Mutations in a minibinder against a Methylobacterium response regulator

A tyrosine on one of the target's helices marked this site, with a run of leucines on one side and an acidic patch on the other. The target was a response regulator receiver protein from Methylobacterium, and the binder a helical minibinder of 67 residues.

Target sequence: MFFDQKALIGRHILVVEDDYFAAAHVKDCLRTHGATIEGPWSNVEHAMSSLDRSIDRIDSAVLDIDLQDGKRSYPIAKRLDWAGIPYIFASAHPLSQIPEEYRDCLNIGKPHTDHRLICGLSQLLEGTFESKLYRALTRLGAVSRHIQAGERRVAQQRERVARFRGMRHSLNLAEELLEELLNSLSALEDTRAKFLDELRLIQAGAL

Starting binder: SAAVERAEELAAGLLGDEDPTVRRGARRMLLNPKNKPEAYRLLREGDVDELQRLFERVLAEVRREKQ

The two are predicted to dock like this:
Amino acid sequence: MFFDQKALIGRHILVVEDDYFAAAHVKDCLRTHGATIEGPWSNVEHAMSSLDRSIDRIDSAVLDIDLQDGKRSYPIAKRLDWAGIPYIFASAHPLSQIPEEYRDCLNIGKPHTDHRLICGLSQLLEGTFESKLYRALTRLGAVSRHIQAGERRVAQQRERVARFRGMRHSLNLAEELLEELLNSLSALEDTRAKFLDELRLIQAGAL
Amino acid sequence: SAAVERAEELAAGLLGDEDPTVRRGARRMLLNPKNKPEAYRLLREGDVDELQRLFERVLAEVRREKQ
């Protein structure tokens, strides 16, 4: 399959790779095909910080699995799922060593051809109804999972407050934490409402 | 339509499930070319029951691969 020299024009791609030569090659390949680059980042902390600052600008990501200090890129993948940002892995890892939830994600391997890199990203970034819907559903699923986790934290904290009321212990810190957890949960619910509105707009456009 | 909304909620819930095996099944259902045409047709039609059945077939495949 042959690709347009500008297959990625106007796209901003997060690149997470700790090998300097590999990172430079990926960057050059993507730029040759019209993309701009977020990164390359060699560690999880820098990649996460960059992703959080630039979330609205990032269209897709290319993730190596193994990064600096024995860390892996899965926290980044989790954050991308929350954002509804599609991504590919570029890794030599055998399938059996990849966490179950990521085993059906596209992995273009290492080493990979420029063709596989561009093909993989171009297919993820097609503006089809299906790709838009998948990204919206992924985002909605991720925030709903965060809400469920927040609800559990609130329930646990309410029990702690009740225990401290029955003991000669300070309640102020426990009650302050409960308030913070409730505020965080309320913010997540607002975010979910926005994602749901976006989903409905995507569906309306398909008509 | 309410049926389409329910089908979308089912799919989003599967993608955000606490069980990573369920999340893997949801990805396979929505990304694998084998399943995509049927999955997206069922989403557009709002056929929640058939979408659930498709997911159950895909999940069974995933679970067999674990054994």

All structures and changes in binding came from a computational model, and none was measured.

At the start, the binder's helix 2 laid Leu30 and Leu31 against that tyrosine, target Tyr134, and presented arginines to target Asp81, Glu101 and Asp104. Helix 1 covered target Leu137, Leu140 and Leu199. Each round mutated the best design so far, the incumbent. Below, residues belong to the binder unless marked as the target's.

Round 1. The Tyr40 to Asn variant was predicted to bind about as well as the start, which remained the incumbent. On helix 3, the tyrosine had rested against target Glu130 and Leu133. The shorter asparagine reached only the glutamate, at no evident cost in this background.

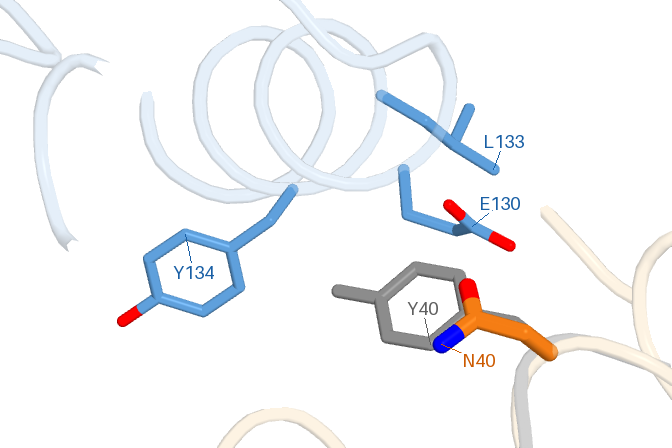
Tyr40 to Asn beside target Glu130, Leu133 and Tyr134, with the old side chain gray, the new one orange and target residues blue. Each close-up shows one of several predicted models, with close polar atoms joined by dashes; the text follows the consensus of the predictions, so the two can differ.

Round 2. In the model, Glu18 to Ala with Arg28 to Lys left binding no better or worse, and neither was kept. Loop residue 18 lost its salt bridge to target Arg152, and the lysine on helix 2 let go of target Asp104. New packing, of Leu15 on target Thr138 and Lys36 on target Glu130, may have compensated.

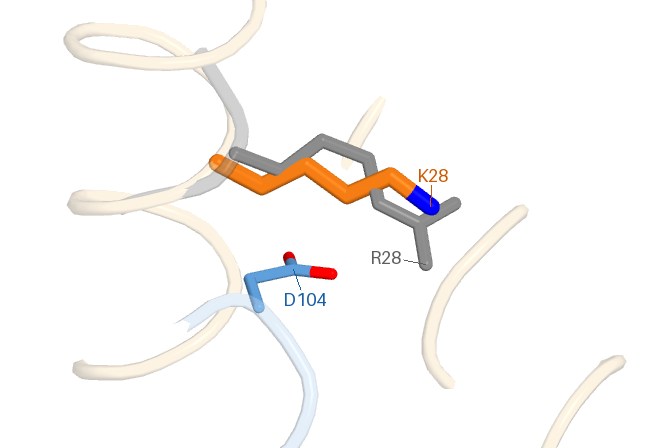
Arg28 to Lys, with target Asp104.

Round 3. The mutation was Ala11 to Leu, and the predicted hold was neither tighter nor looser. On helix 1, leucine settled against target Leu137, which alanine had only grazed. The extra hydrophobic contact brought no clear benefit, so Ala11 stayed.

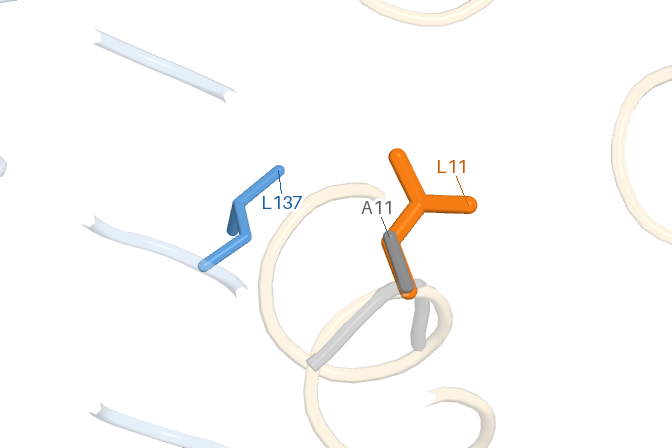
Ala11 to Leu, with target Leu137.

Round 4. The Glu8 to Trp variant became the incumbent, with better predicted binding. The helix 1 glutamate had lain against target Leu137 and Leu199, a greasy setting for a carboxylate. Tryptophan kept both contacts and extended to target Arg200 and Gln203, probably burying more nonpolar surface. Glu9 also gained a salt bridge to target Arg192, and Leu43 met target Leu133 and Leu137.

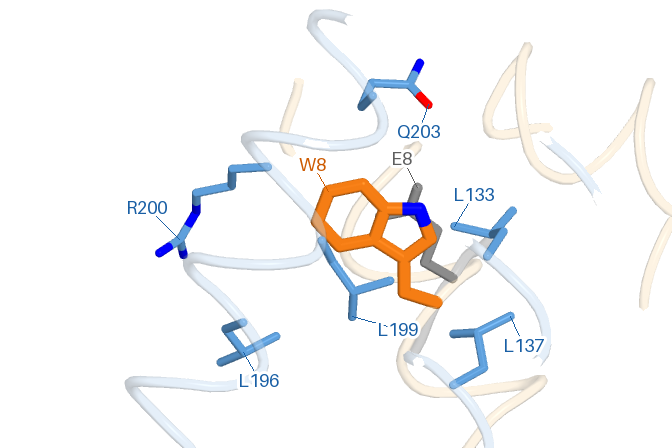
Glu8 to Trp among target Leu137, Leu199, Arg200 and Gln203.

Round 5. Next came Asp17 to Asn, which lowered the computed affinity and was discarded. Both versions of this loop residue merely brushed target Arg145, so the contacts did not explain the result. Removing the charge may have cost some longer-range attraction.

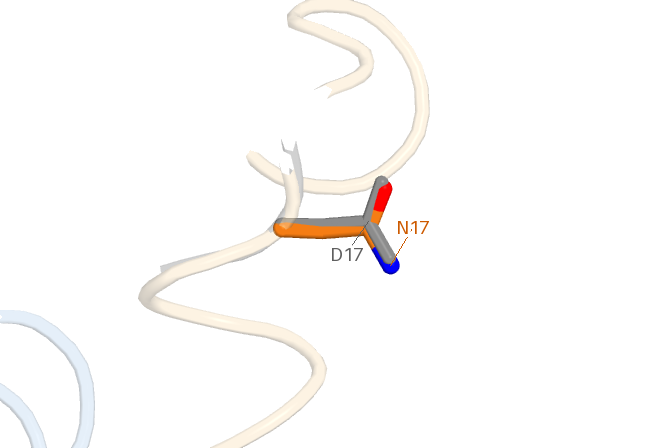
Asp17 to Asn, with no target residue near enough to draw.

Round 6. The variant combining Leu30 to Phe and Tyr40 to Arg was predicted to bind far worse and was dropped. Phenylalanine stayed on target Tyr134, while arginine gave up target Leu133 and formed a salt bridge with target Glu126. Elsewhere, Pro20 and Arg24 lost packing, and Glu65 approached the like-charged target Asp104. Neither mutation could be blamed alone.

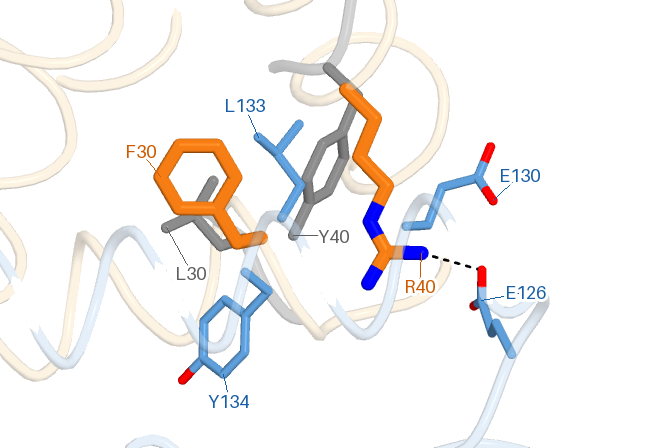
Tyr40 to Arg and Leu30 to Phe, with target Glu126, Glu130, Leu133 and Tyr134.

Round 7. In the model, Ala12 to His appeared to weaken binding, and alanine was retained. Both side chains touched target Leu137 and Leu140 from helix 1, but with histidine, Glu9 lost target Arg192 and Leu43 lost target Leu137. The ring was probably too bulky for so close an approach.

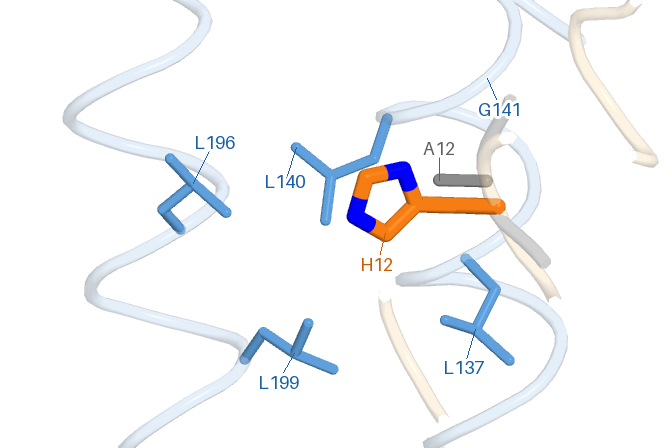
Ala12 to His, with target Leu137, Leu140 and Gly141.

Round 8. The mutation was Ala12 to Asp, and the predicted hold was far looser. Aspartate left target Leu137 and hydrogen-bonded to target Ser144 and the backbone of target Gly141. The binder shifted, losing the same Glu9 and Leu43 contacts. The new bonds presumably could not repay putting a charge against leucines, and alanine stayed again.

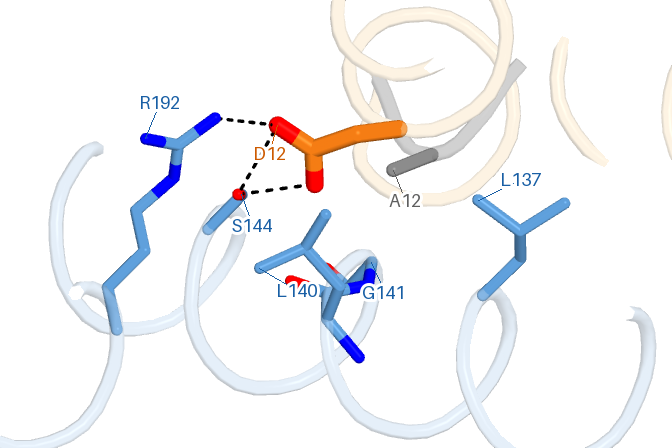
Ala12 to Asp, with target Leu137, Leu140, Gly141 and Ser144.

Round 9. The Tyr40 to Gln variant was rejected, its predicted binding far worse. Glutamine kept target Glu130 but lost target Leu133, and Arg27 lost its hydrogen bond to target Tyr87. Asparagine had shed the same leucine contact harmlessly before Trp8 arrived, so that loss alone could not explain the drop.

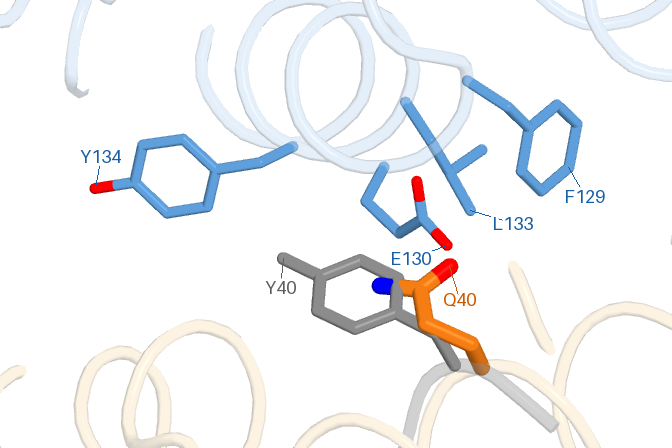
Tyr40 to Gln, with target Phe129, Glu130, Leu133 and Tyr134.

Round 10. Thr21 to Tyr came with Arg27 to His, both on helix 2, and computed affinity fell below the incumbent's. Arginine had made a salt bridge to target Asp81, hydrogen bonds to target Tyr87 and the backbone of target Glu101, and contact with target Cys105. Histidine, shorter and mostly neutral, engaged only target Tyr134. Position 21 hardly touched the target either way, making the lost network the likelier cause, though it was not isolated. Neither mutation was kept.

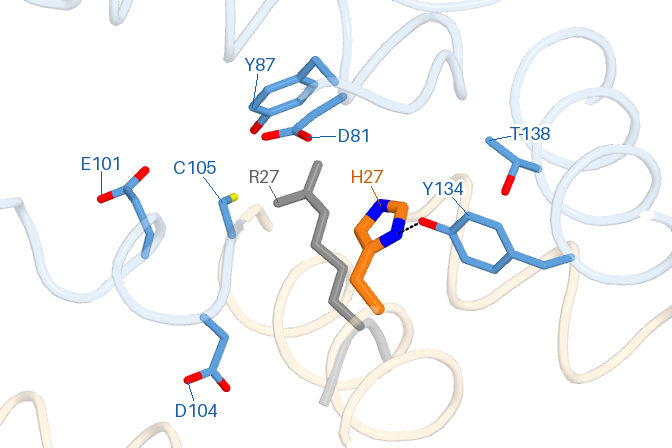
Arg27 to His, with target Asp81, Tyr87, Glu101, Cys105 and Tyr134.

Round 11. The variant carrying Glu9 to Leu and Leu31 to Gln was expected to bind worse and was set aside. Helix 1 lost its salt bridge to target Arg192, while a polar amide replaced leucine against target Tyr134. Either could have hurt, as could the loss of hydrogen bonds from Arg27 and Arg44.

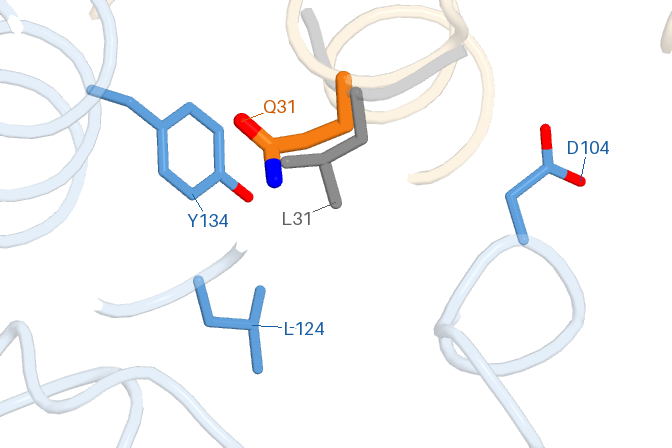
Leu31 to Gln, with target Asp104, Leu124 and Tyr134.

Round 12. In the model, Leu15 to Asn with Leu31 to Phe left binding much weaker, so the incumbent stood. On helix 1, asparagine traded packing against target Leu137 for a hydrogen bond to target Thr138. Phenylalanine met target Leu124 instead of target Tyr134. Giving up two established hydrophobic contacts probably mattered, though their shares could not be separated.

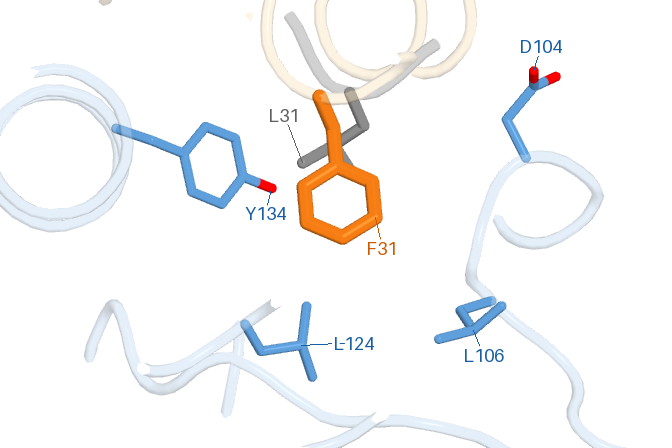
Leu31 to Phe, with target Leu106, Leu124 and Tyr134.

Round 13. The mutation was Trp8 to Tyr, and the modelled hold loosened. Tyrosine kept most of the contacts but exchanged target Arg200 for target Leu133, while Glu9, Arg27 and Leu43 each lost an interaction. The broader indole seemed to seat helix 1 better, and it stayed.

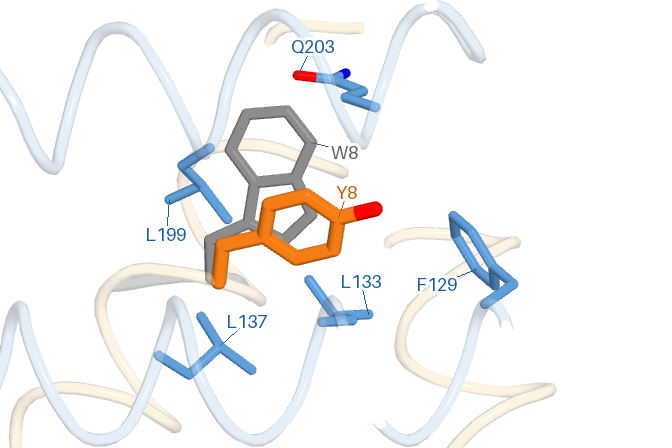
Trp8 to Tyr with target Leu133, Leu137, Leu199 and Gln203, the old binder overlaid on the new pose.

Round 14. The Asn35 to Tyr variant took over as incumbent, being predicted to bind better. Neither side chain made a lasting contact with the target from this helix 3 position, although Leu31 now also reached target Leu106. The effect may have been indirect.

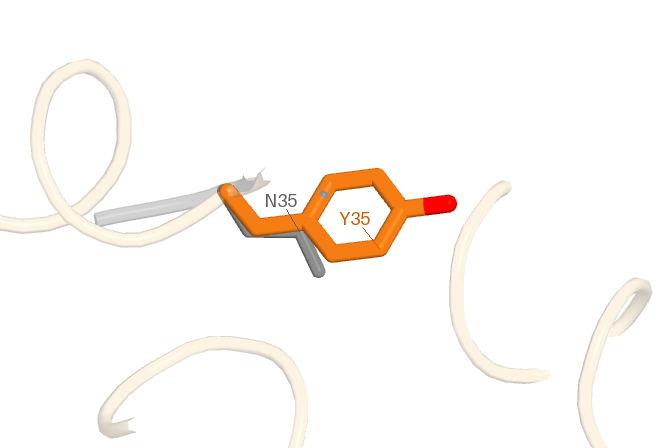
Asn35 to Tyr, with no target residue near enough to draw.

Round 15. With Leu43 to Ile, computed affinity was lower than the incumbent's, and leucine was kept. It had pressed against target Leu133 and Leu137 from helix 3, whereas isoleucine only skimmed them. The two are equal in size, so branching nearer the backbone probably cost the necessary reach.

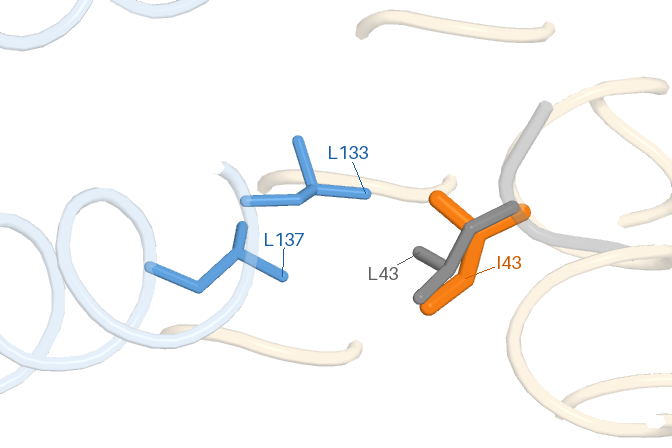
Leu43 to Ile, with target Leu133 and Leu137.

Round 16. The variant pairing Arg23 to Leu with Arg63 to Glu was predicted to bind better, and both were carried forward. On helix 2, Arg23 had paired with target Glu101 but also sat near target Arg145. Leucine gave up the salt bridge and removed that repulsion, and Pro20 gained contact with target Glu100. Position 63, on helix 4, had no steady partner before or after. Electrostatic relief was plausible, but neither mutation was tested alone.

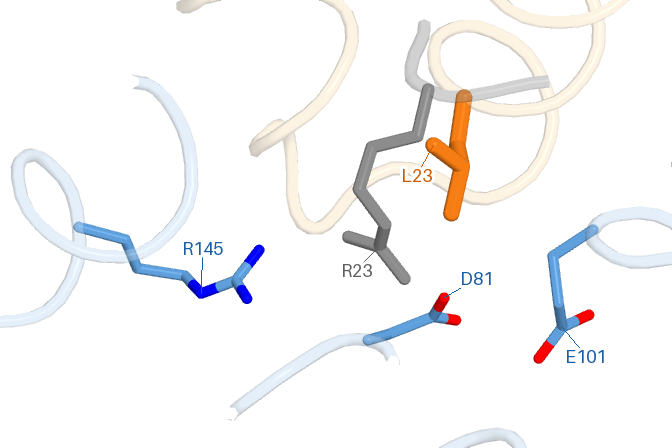
Arg23 to Leu, with target Asp81, Glu101 and Arg145.

Round 17. In the model, Arg24 to Lys left the binder far worse at binding and was rejected. From helix 2, arginine had lain along the target's Glu100, Arg103 and Asp104, forming a salt bridge with the last. Lysine held none of these, suggesting that the flat guanidinium group supplied something charge alone could not.

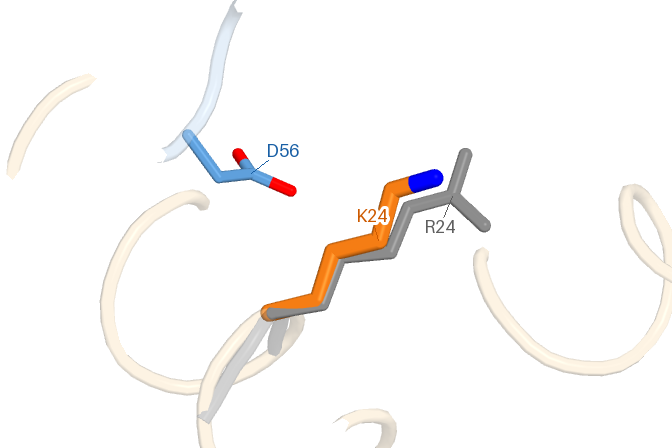
Arg24 to Lys with target Asp56, the old binder overlaid on the new pose.

Round 18. The mutation was Pro20 to Lys, and the predicted hold was far looser, so proline stayed. It had nestled against target Glu100 and Glu101 at the start of helix 2. The variant could not be placed reliably, leaving no new contacts to interpret. Proline's rigidity may have helped position the helix.

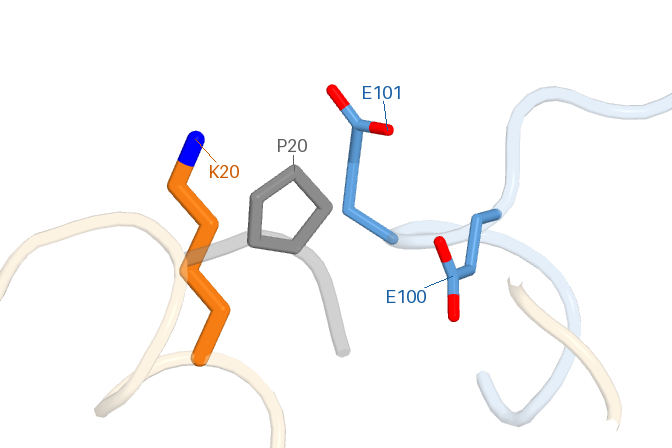
Pro20 to Lys with target Glu100 and Glu101, the variant overlaid on the earlier design's pose.

The best design came from round 16 and was predicted to bind far better than the start, with a confidently modelled interface. It carried Glu8 to Trp, Arg23 to Leu, Asn35 to Tyr and Arg63 to Glu.

Final binder: SAAVERAWELAAGLLGDEDPTVLRGARRMLLNPKYKPEAYRLLREGDVDELQRLFERVLAEVEREKQ

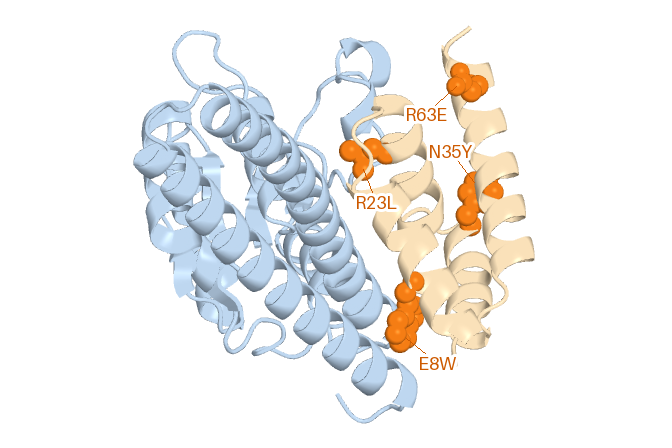
The final complex, with the target pale blue, the binder pale orange and side chains differing from the start as orange spheres.

Over the target's leucines, the predictions favored well-fitted hydrophobic side chains: tryptophan at binder position 8, a small alanine at 12, and leucines at 15 and 43. Leu30 and Leu31 covered target Tyr134, and tyrosine was the safest choice at 40. The acidic patch was best served by Pro20, Arg24 and probably Arg27. Tyr35 and the Leu23 and Glu63 pair helped with little direct contact. The predictions argued against bulk or charge at 12, neutralizing Asp17 and, less certainly, polar residues at 15 or 31. They also warned against assuming that lysine could replace Arg24, or isoleucine Leu43.